Researcher: The target is Elongin-B, a ubiquitin-like protein that partners Elongin-C. The site covers an exposed strand, the adjoining sheet surface, and a nearby helix and loop.

The target sequence is: IDVFLMIRRHKTTIFMDAKESSTVFELKRIVQGILKWPLVEQQLYKDDQLLDDRKTLGECGFTSQTAWPQAPATVGLGFKADESRDELTTCKS

The starting design, a 93-residue minibinder, is: EKYFYIVLEYDEPASEREEKLIIAAIAVLHKYNRKNGQYPKIRIKYSNPSDVLKALIFVLRRLMSLEEIEELLEENISDEEIVEEIMEILRRQ

Folding the sequences together gives this model.
């Protein structure tokens, strides 16, 4: 089952199909090939929540009903260099 | 294993309207390529989102007639105003 994604970082957007059964890690590998950014530096987000590499896209809530070409689901793309963002700062106590 | 992707890059942020138009154009292109068993990997880079949209529209027009594009838009895009605006842009080319 395919889901349709819009992976976004700053001025870059990737529109692509992915299998619902694919893992977040596998998605990072595809992004690495497309953008040539090391997968270990990538952070993928759904609604500002960091996605676990071991989960499938379906387990993260991406379904063909909510992620289709006319209304693609958004995946945020960040890098570890973005750790100075407020969310990471508040995790340091 | 076969997947479709388009990478869009533009320096200026897209308005909500521009984004809807771009998504609609990509949905039509996706439907066309899936219907024809094709999985292209496309990269488009411009300074602004309006040029990205024009590039997408140009690609659609090279693949299909205005009538064919309109049919795919109407079948796949529920927002009637978006469909009409894309058709207006196509007619000007």
């Amino acid at each position: 089952i395919d889901v349709f994604l819009m992976i976004r970082r700053h001025k870059t957007t990737i529109f692509m199909d992915a299998k619902e059964s694919s893992t977040v890690f596998e998605l990072k590998r595809i992004v690495q090939g497309i953008l040539k950014w090391p997968l270990v530096e990538q952070q993928l987000y759904k609604d500002d929540q960091l996605l676990d590499d071991r989960k499938t896209l379906g387990e993260c809530g991406f379904t063909s009903q909510t992620a289709w070409p006319q209304a693609p689901a958004t995946v945020g793309l960040g890098f570890k260099a973005d750790e100075s963002r407020d969310e990471l700062t508040t995790c340091k106590s | 294993e076969k997947y479709f992707y388009i990478v869009l890059e533009y320096d200026e942020p897209a308005s909500e309207r521009e984004e809807k138009l771009i998504i609609a154009a990509i949905a039509v292109l996706h439907k066309y390529n899936r219907k024809n068993g094709q999985y292209p990997k496309i990269r488009i880079k411009y300074s602004n989102p309006s040029d990205v949209l024009k590039a997408l529209i140009f690609v659609l027009r090279r693949l299909m007639s205005l009538e064919e594009i309109e049919e795919l838009l109407e079948e796949n895009i529920s927002d009637e105003e978006i469909v009409e605006e894309i058709m207006e842009i196509l007619r000007r080319q």

How do they fit together?

Modeller: The structures and outcomes here are all computed, not measured. The binder's first strand pairs with the target's between Lys11 and Asp17, while its first helix lies across target Phe4, Phe15, Pro69 and Gln70. Each mutant is built on, and compared with, the best design so far.

Researcher: What happens with Tyr10Met in the binder's strand and Lys31Tyr in its helix?

Modeller: The modelled interface improves, and both substitutions carry forward. Met10 keeps the backbone hydrogen bond to target Lys11. Where Lys31 has no steady contact, Tyr31 rests against target Pro69 and hydrogen-bonds to Gln70, although binder His30 loses its bond to target Asp17. An aromatic ring suits a proline surface, which may explain the gain, but neither substitution is tested alone.

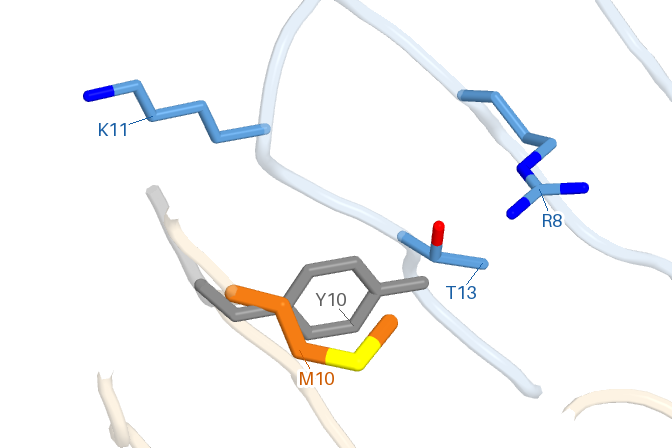
Tyr10Met near target Arg8, Lys11 and Thr13, with the old side chain gray, the new one orange and target residues blue. The close-ups each come from a single predicted structure, whose polar contacts are dashed; a bond that most other predictions lack is treated as absent in the text.

Researcher: What about Glu9Thr in the strand, with Ile26Gln and Ala27Ile in the helix?

Modeller: This mutant is expected to hurt. Glu9 lies against target Thr12, whereas Thr9 hydrogen-bonds to it and touches Lys11. Binder positions 26 and 27 still meet target Phe15 and Pro69, respectively. A polar glutamine may suit the phenyl ring poorly, or isoleucine may crowd the proline.

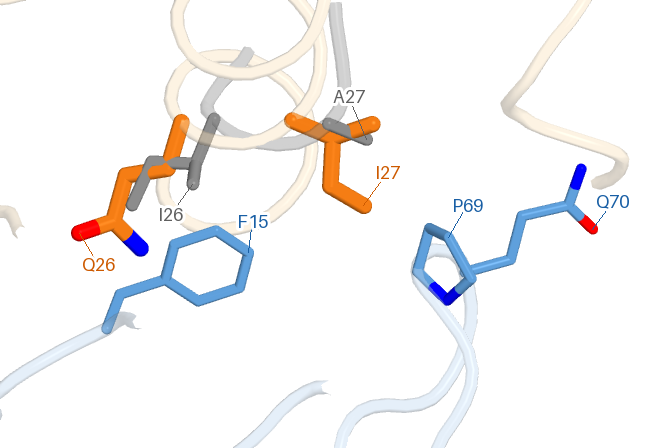
Ala27Ile and Ile26Gln beside target Phe15, Pro69 and Gln70.

Researcher: And Glu9Thr combined with Ile6Val and His30Tyr?

Modeller: Predicted affinity increases, so all three stay. Val6 retains the backbone pairing with target Phe15, and Thr9 again bonds to target Thr12. Tyr30 covers target Phe4 and Pro69, as histidine does, and also reaches Asp17. Binder Phe4 gains contact with target Phe4 and a hydrogen bond to Asp17. The larger ring at 30 may fill this area better, though its share is unknown.

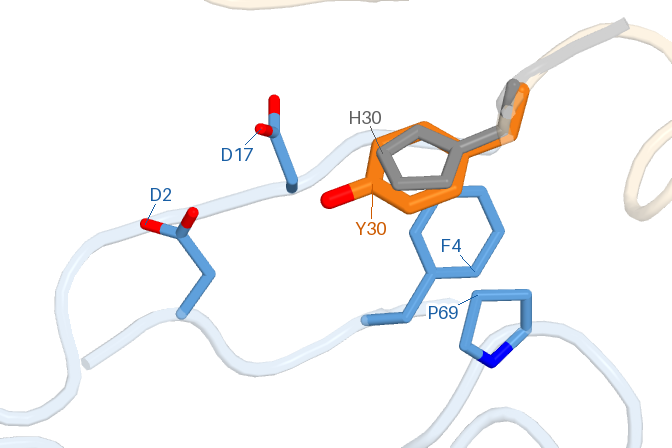
His30Tyr among target Asp2, Phe4, Asp17 and Pro69.

Researcher: How does Ile26Leu fare with Asn76Phe, in the binder's third helix?

Modeller: The predicted effect is negative. Ile26 touches both target Phe4 and Phe15, but leucine reaches only Phe15. Binder Leu8 and Ile23 lose that ring, while binder Phe4 gains it. Position 76 keeps its backbone bond to target Gln70, so the altered branching at 26 is a plausible cause.

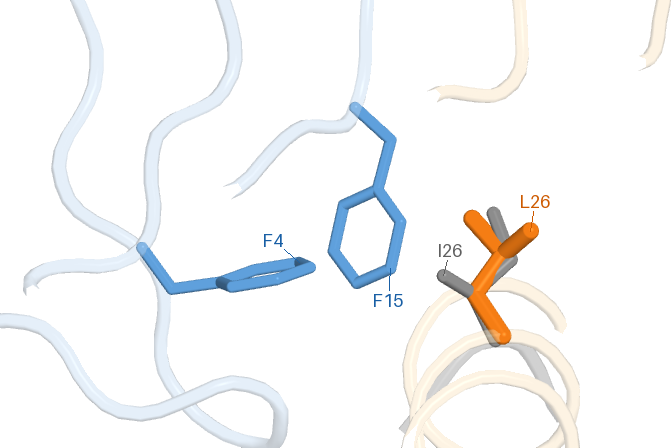
Ile26Leu next to target Phe4 and Phe15.

Researcher: What follows from Leu8Tyr, Tyr31Met and Asn76His?

Modeller: The modelled interaction gets much weaker. Position 8 stays paired with target Thr13, but its side chain leaves target Phe15 for that threonine. Met31 keeps target Pro69, yet binder positions 31 and 76 both lose their hydrogen bonds to target Gln70. Binder Phe4, Ile23 and Ile26 also lose contacts with the target's phenylalanines, suggesting widespread loosening.

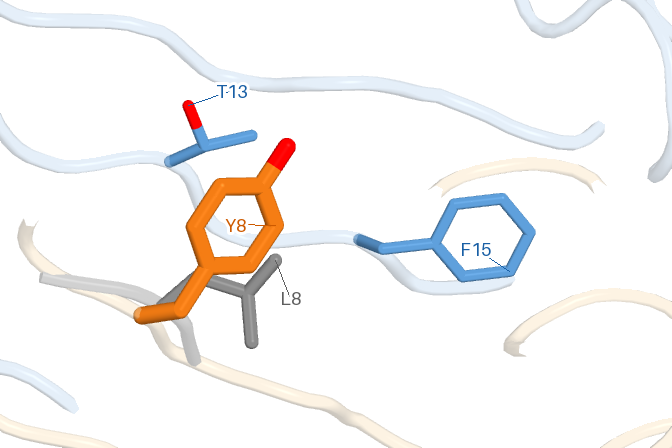
Leu8Tyr alongside target Thr13 and Phe15.

Researcher: Suppose the substitutions are Met10Glu, Tyr30Gln and Tyr31Leu.

Modeller: Predicted affinity decreases sharply. Glu10 preserves the backbone bond, but Gln30 keeps only target Phe4, giving up Asp17 and Pro69. Leu31 touches target Pro69 and has no hydroxyl to offer Gln70. Binder Phe4 and Tyr5 lose contacts too, although Tyr3 picks up target Ile34. The two helix tyrosines may support the packing around them.

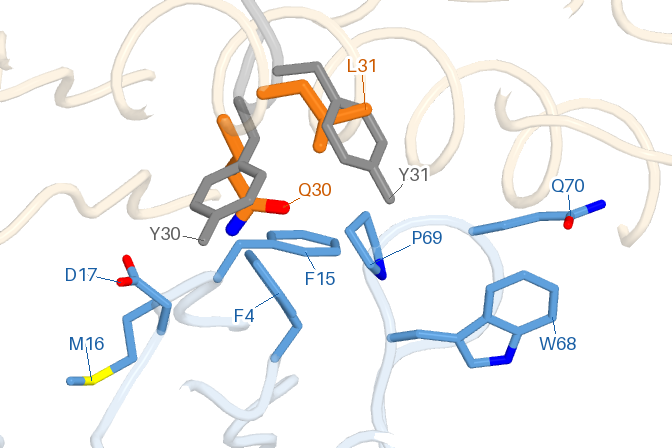
Tyr30Gln and Tyr31Leu with target residues including Phe4, Asp17, Pro69 and Gln70.

Researcher: What do Tyr5His and Ile6's replacement by threonine, now Val6Thr, do at the start of the strand?

Modeller: The modelled interface deteriorates greatly. Tyr5 nestles against target Met16 and Ile34, whereas His5 only grazes Met16 and Asp17. Thr6 trades the pairing with target Phe15 for a backbone bond to Asp17. Added polarity here may unseat the strand from a largely hydrophobic surface.

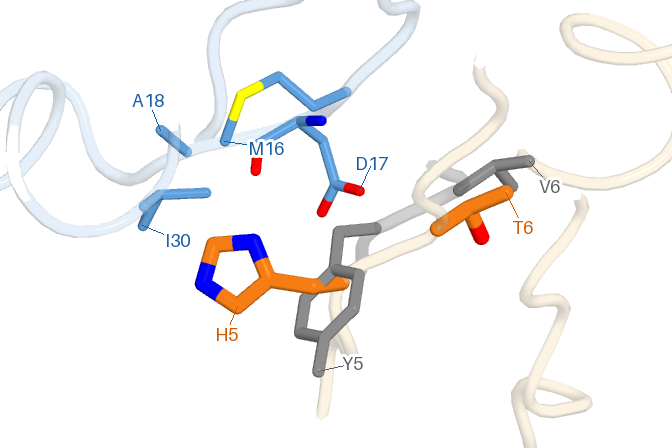
Tyr5His and Val6Thr near target Met16, Asp17, Ala18 and Ile30, with the old binder laid onto the new pose.

Researcher: And Tyr5Ile, with Asn36Arg in the first helix?

Modeller: The predicted effect is positive, and both join the best design so far. Ile5 keeps target Ile34 and lets go of Met16, which binder Tyr3 now covers. Position 36 has no steady target contact before or after. Isoleucine is hydrophobic and favors strands, which could explain the gain, but an indirect effect of Arg36 remains possible.

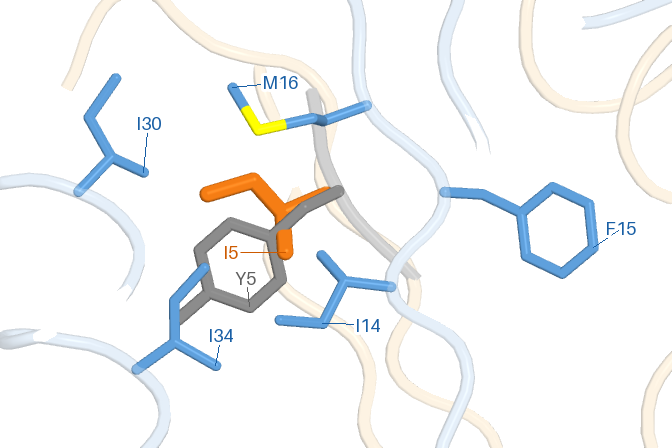
Tyr5Ile with target Ile14, Phe15, Met16, Ile30 and Ile34.

Researcher: What about Tyr3Ile and Phe4Ala, in the loop before the strand?

Modeller: They are expected to hurt considerably. Ile3 keeps target Ile30 but exchanges Met16 for Asp17. Ala4 loses the contact with target Phe4 and the hydrogen bonds to Asp17. Binder Tyr30 shifts from target Asp17 to Met16, and binder Ile26 leaves target Phe4. The ring at binder position 4 may help hold the backbone in place.

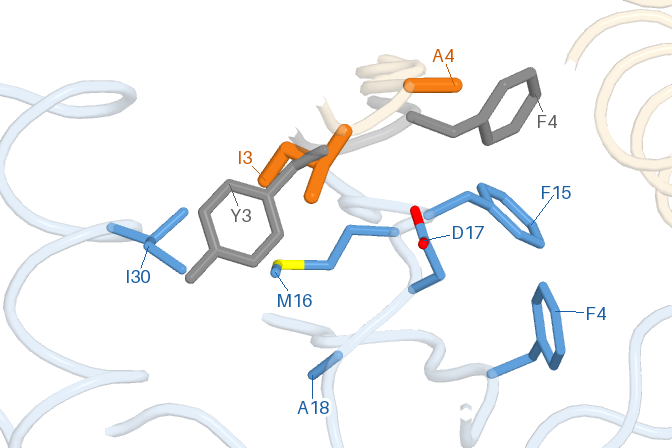
Tyr3Ile and Phe4Ala near target Phe4, Met16, Asp17 and Ile30.

Researcher: How do Asp11Asn, just past the strand, and Ala27Thr compare?

Modeller: Predicted affinity decreases. Neutral Asn11 cannot keep the aspartate's salt bridge with target Lys11 and hardly touches it. Thr27 stays against target Pro69 and adds a hydrogen bond to its backbone. That bond apparently fails to offset the lost charge pair, the extra bulk at 27, or both.

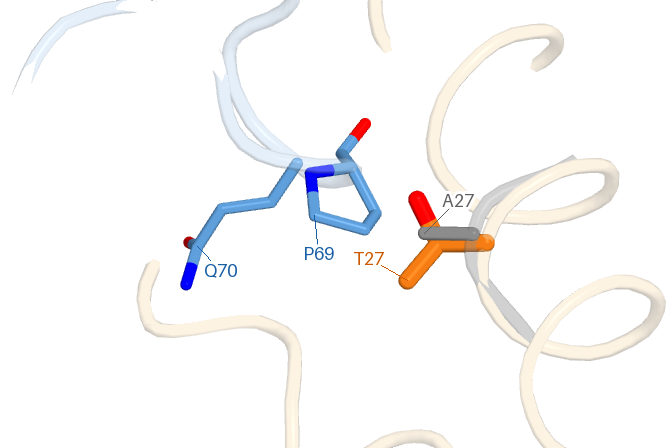
Ala27Thr beside target Pro69 and Gln70.

Researcher: What if Met10Tyr and Tyr31Lys restore two starting residues, alongside Ala27Val?

Modeller: The modelled interaction gets weaker. Tyr10 keeps the backbone bond to target Lys11, and Val27 still meets target Pro69, but Lys31 only brushes the proline that tyrosine covers. Binder Ile23 also loses target Met6. These losses may outweigh new contacts from binder Asp11 to target Lys11 and from binder Tyr30 to target Asp17.

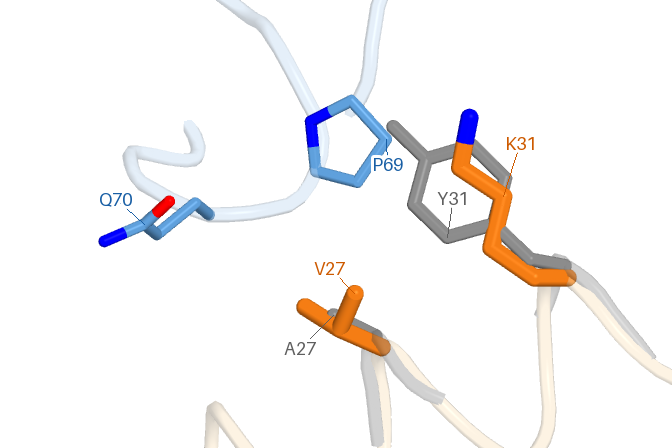
Ala27Val and Tyr31Lys facing target Pro69 and Gln70.

Researcher: What is predicted for Ile5Met and Val6Ser, with Glu19Asp in the helix?

Modeller: The modelled interface deteriorates. All three positions keep their respective target partners, Ile34, Phe15 and Arg8. Binder Thr9 loses its bond to target Thr12, while the binder's helix gains contacts. The contacts do not clearly explain the result, though serine favors strands less than valine does.

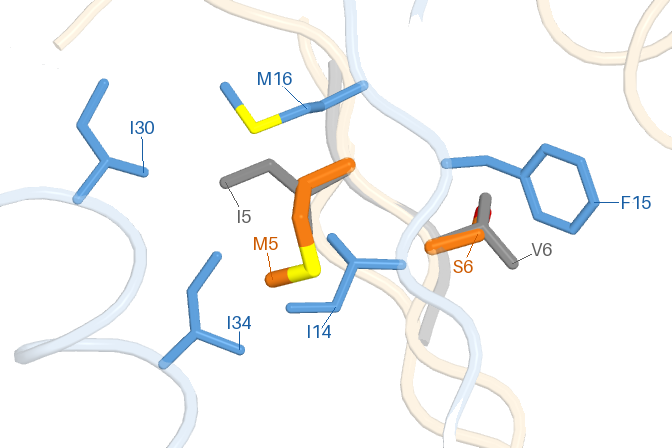
Ile5Met and Val6Ser near target Ile14, Phe15, Met16, Ile30 and Ile34.

Researcher: And a mutant with Phe4Val, Ile5Gln and Tyr30Phe?

Modeller: The predicted effect is strongly negative. Val4 keeps a hydrogen bond to target Asp17 but loses the backbone pairing, and both it and binder Ile26 are off target Phe4. Gln5 sets a polar side chain against target Ile34. Phe30 retains target Phe4 and Pro69 while swapping Asp17 for Phe15 and Met16. Any of the three could contribute.

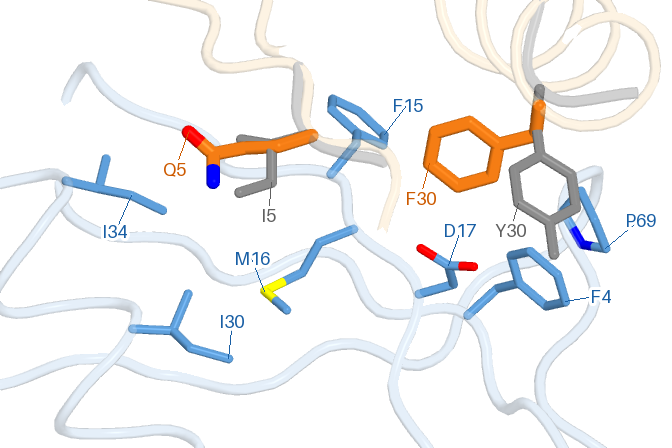
Tyr30Phe and Ile5Gln with target residues including Phe4, Asp17, Ile34 and Pro69.

Researcher: What happens with Ile5Pro and Met10Glu, at opposite ends of the strand?

Modeller: Predicted affinity decreases steeply. The binder cannot be placed reliably, so the fate of its contacts with target Ile34 and Lys11 is unknown. Proline lacks a backbone amide hydrogen and tends to distort strands, making it a reasonable suspect, though Glu10 is not cleared.

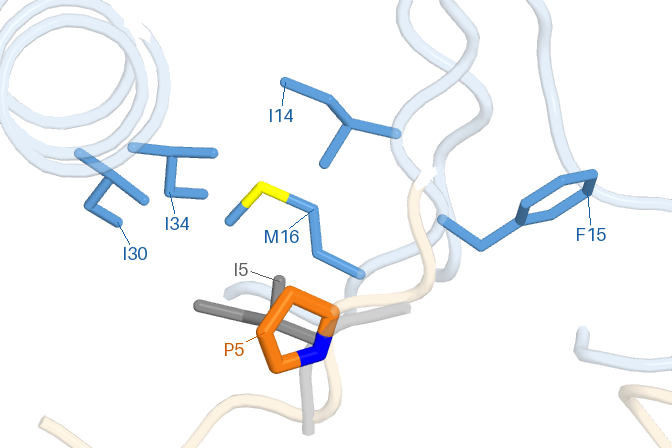
Ile5Pro shown with target Ile14, Phe15, Met16, Ile30 and Ile34.

Researcher: How about Met10Leu, Ile26Glu and Tyr30Ala?

Modeller: This combination is expected to hurt badly, and its pose is too uncertain for new contacts to be read. In the best design so far, Ile26 and Tyr30 together cover target Phe4, Phe15, Asp17 and Pro69. Putting a charge against the phenylalanines while removing a large ring probably undermines that patch.

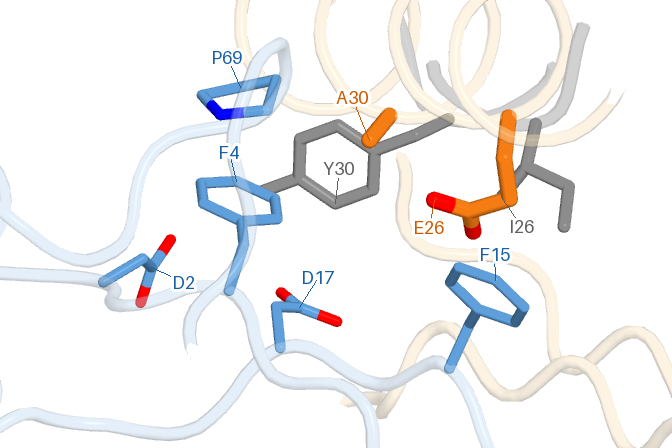
Tyr30Ala and Ile26Glu shown with target Asp2, Phe4, Phe15, Asp17 and Pro69.

Researcher: What does Phe4Lys do together with Ile22Val, in the helix?

Modeller: The modelled interaction gets far weaker. Position 22 only skims target Phe15 either way. Lys4 loses the contact with target Phe4 and the bonds to Asp17, and binder Tyr3, Ile26 and Tyr30 lose contacts as well. This echoes the alanine and valine mutants and suggests the ring matters, although it is never replaced alone.

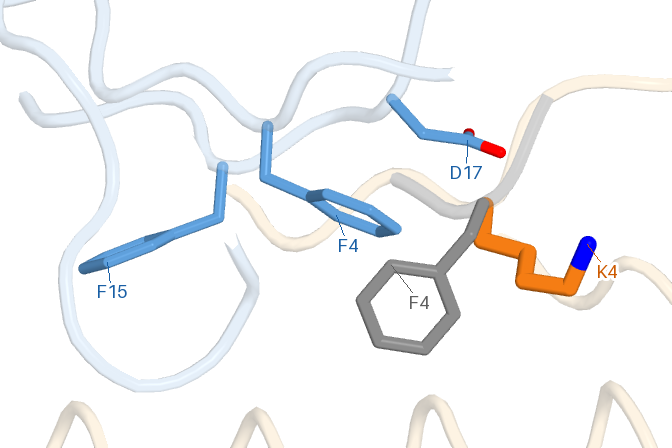
Phe4Lys beside target Phe4, Phe15 and Asp17.

Researcher: And Val6Ala and Leu8Lys in the strand, with Ile23Leu in the helix?

Modeller: The modelled interface deteriorates severely. Ala6 and Lys8 lose their backbone bonds to target Phe15 and Thr13, and Lys8 abandons leucine's packing against target Phe15. Leu23 keeps target Phe15 and Pro72 but loses Met6 and Gln70, and the two chains' Phe4 residues separate. Strand pairing seems to depend on the side chains around it.

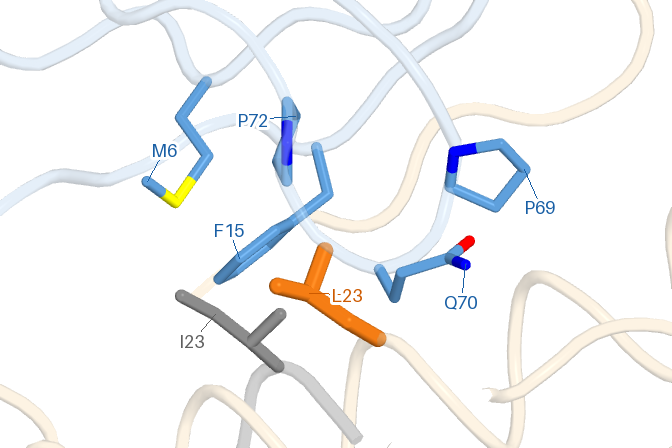
Ile23Leu among target Met6, Phe15, Pro69, Gln70 and Pro72.

Researcher: Which design comes out best overall?

Modeller: The one carrying Tyr5Ile, Ile6Val, Glu9Thr, Tyr10Met, His30Tyr, Lys31Tyr and Asn36Arg. Its modelled interface is confident and much improved over the start.

Its sequence is: EKYFIVVLTMDEPASEREEKLIIAAIAVLYYYNRKRGQYPKIRIKYSNPSDVLKALIFVLRRLMSLEEIEELLEENISDEEIVEEIMEILRRQ

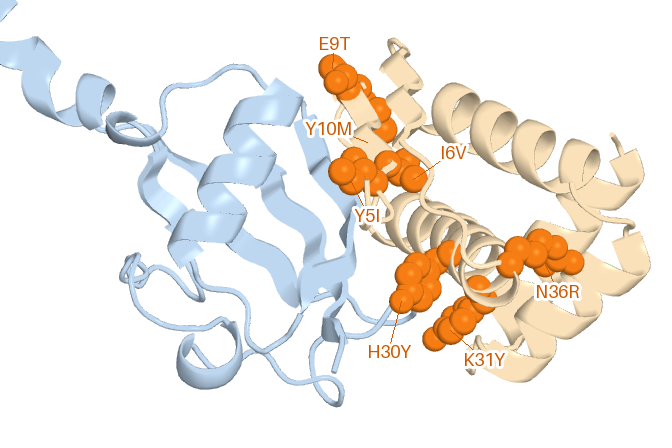
The final complex, with the target pale blue, the binder pale orange and side chains that differ from the start as orange spheres.

Researcher: So what does this target want from a binder?

Modeller: The predictions favor a strand paired through the backbones of binder positions 4, 6, 8 and 10 with target Asp17, Phe15, Thr13 and Lys11. Along it, they prefer phenylalanine at 4 against target Phe4, isoleucine at 5 against target Ile34, valine at 6, and leucine at 8 against target Phe15. Binder Tyr3 covers target Met16 and Ile30.

On the binder's helix, they favor isoleucines at 23 and 26 over the hydrophobic sheet, a small alanine at 27, and tyrosines at 30 and 31 around target Pro69. Salt bridges line the rim, joining binder Asp11, Glu19 and Arg34 to target Lys11, Arg8 and Asp2.

Because the substitutions come in groups, each preference is an inference. Within that limit, the predictions argue against proline in the binder's strand, polar or charged replacements at 5, 6, 8 and 26, extra bulk at 27, and removing the rings at 4, 30 and 31.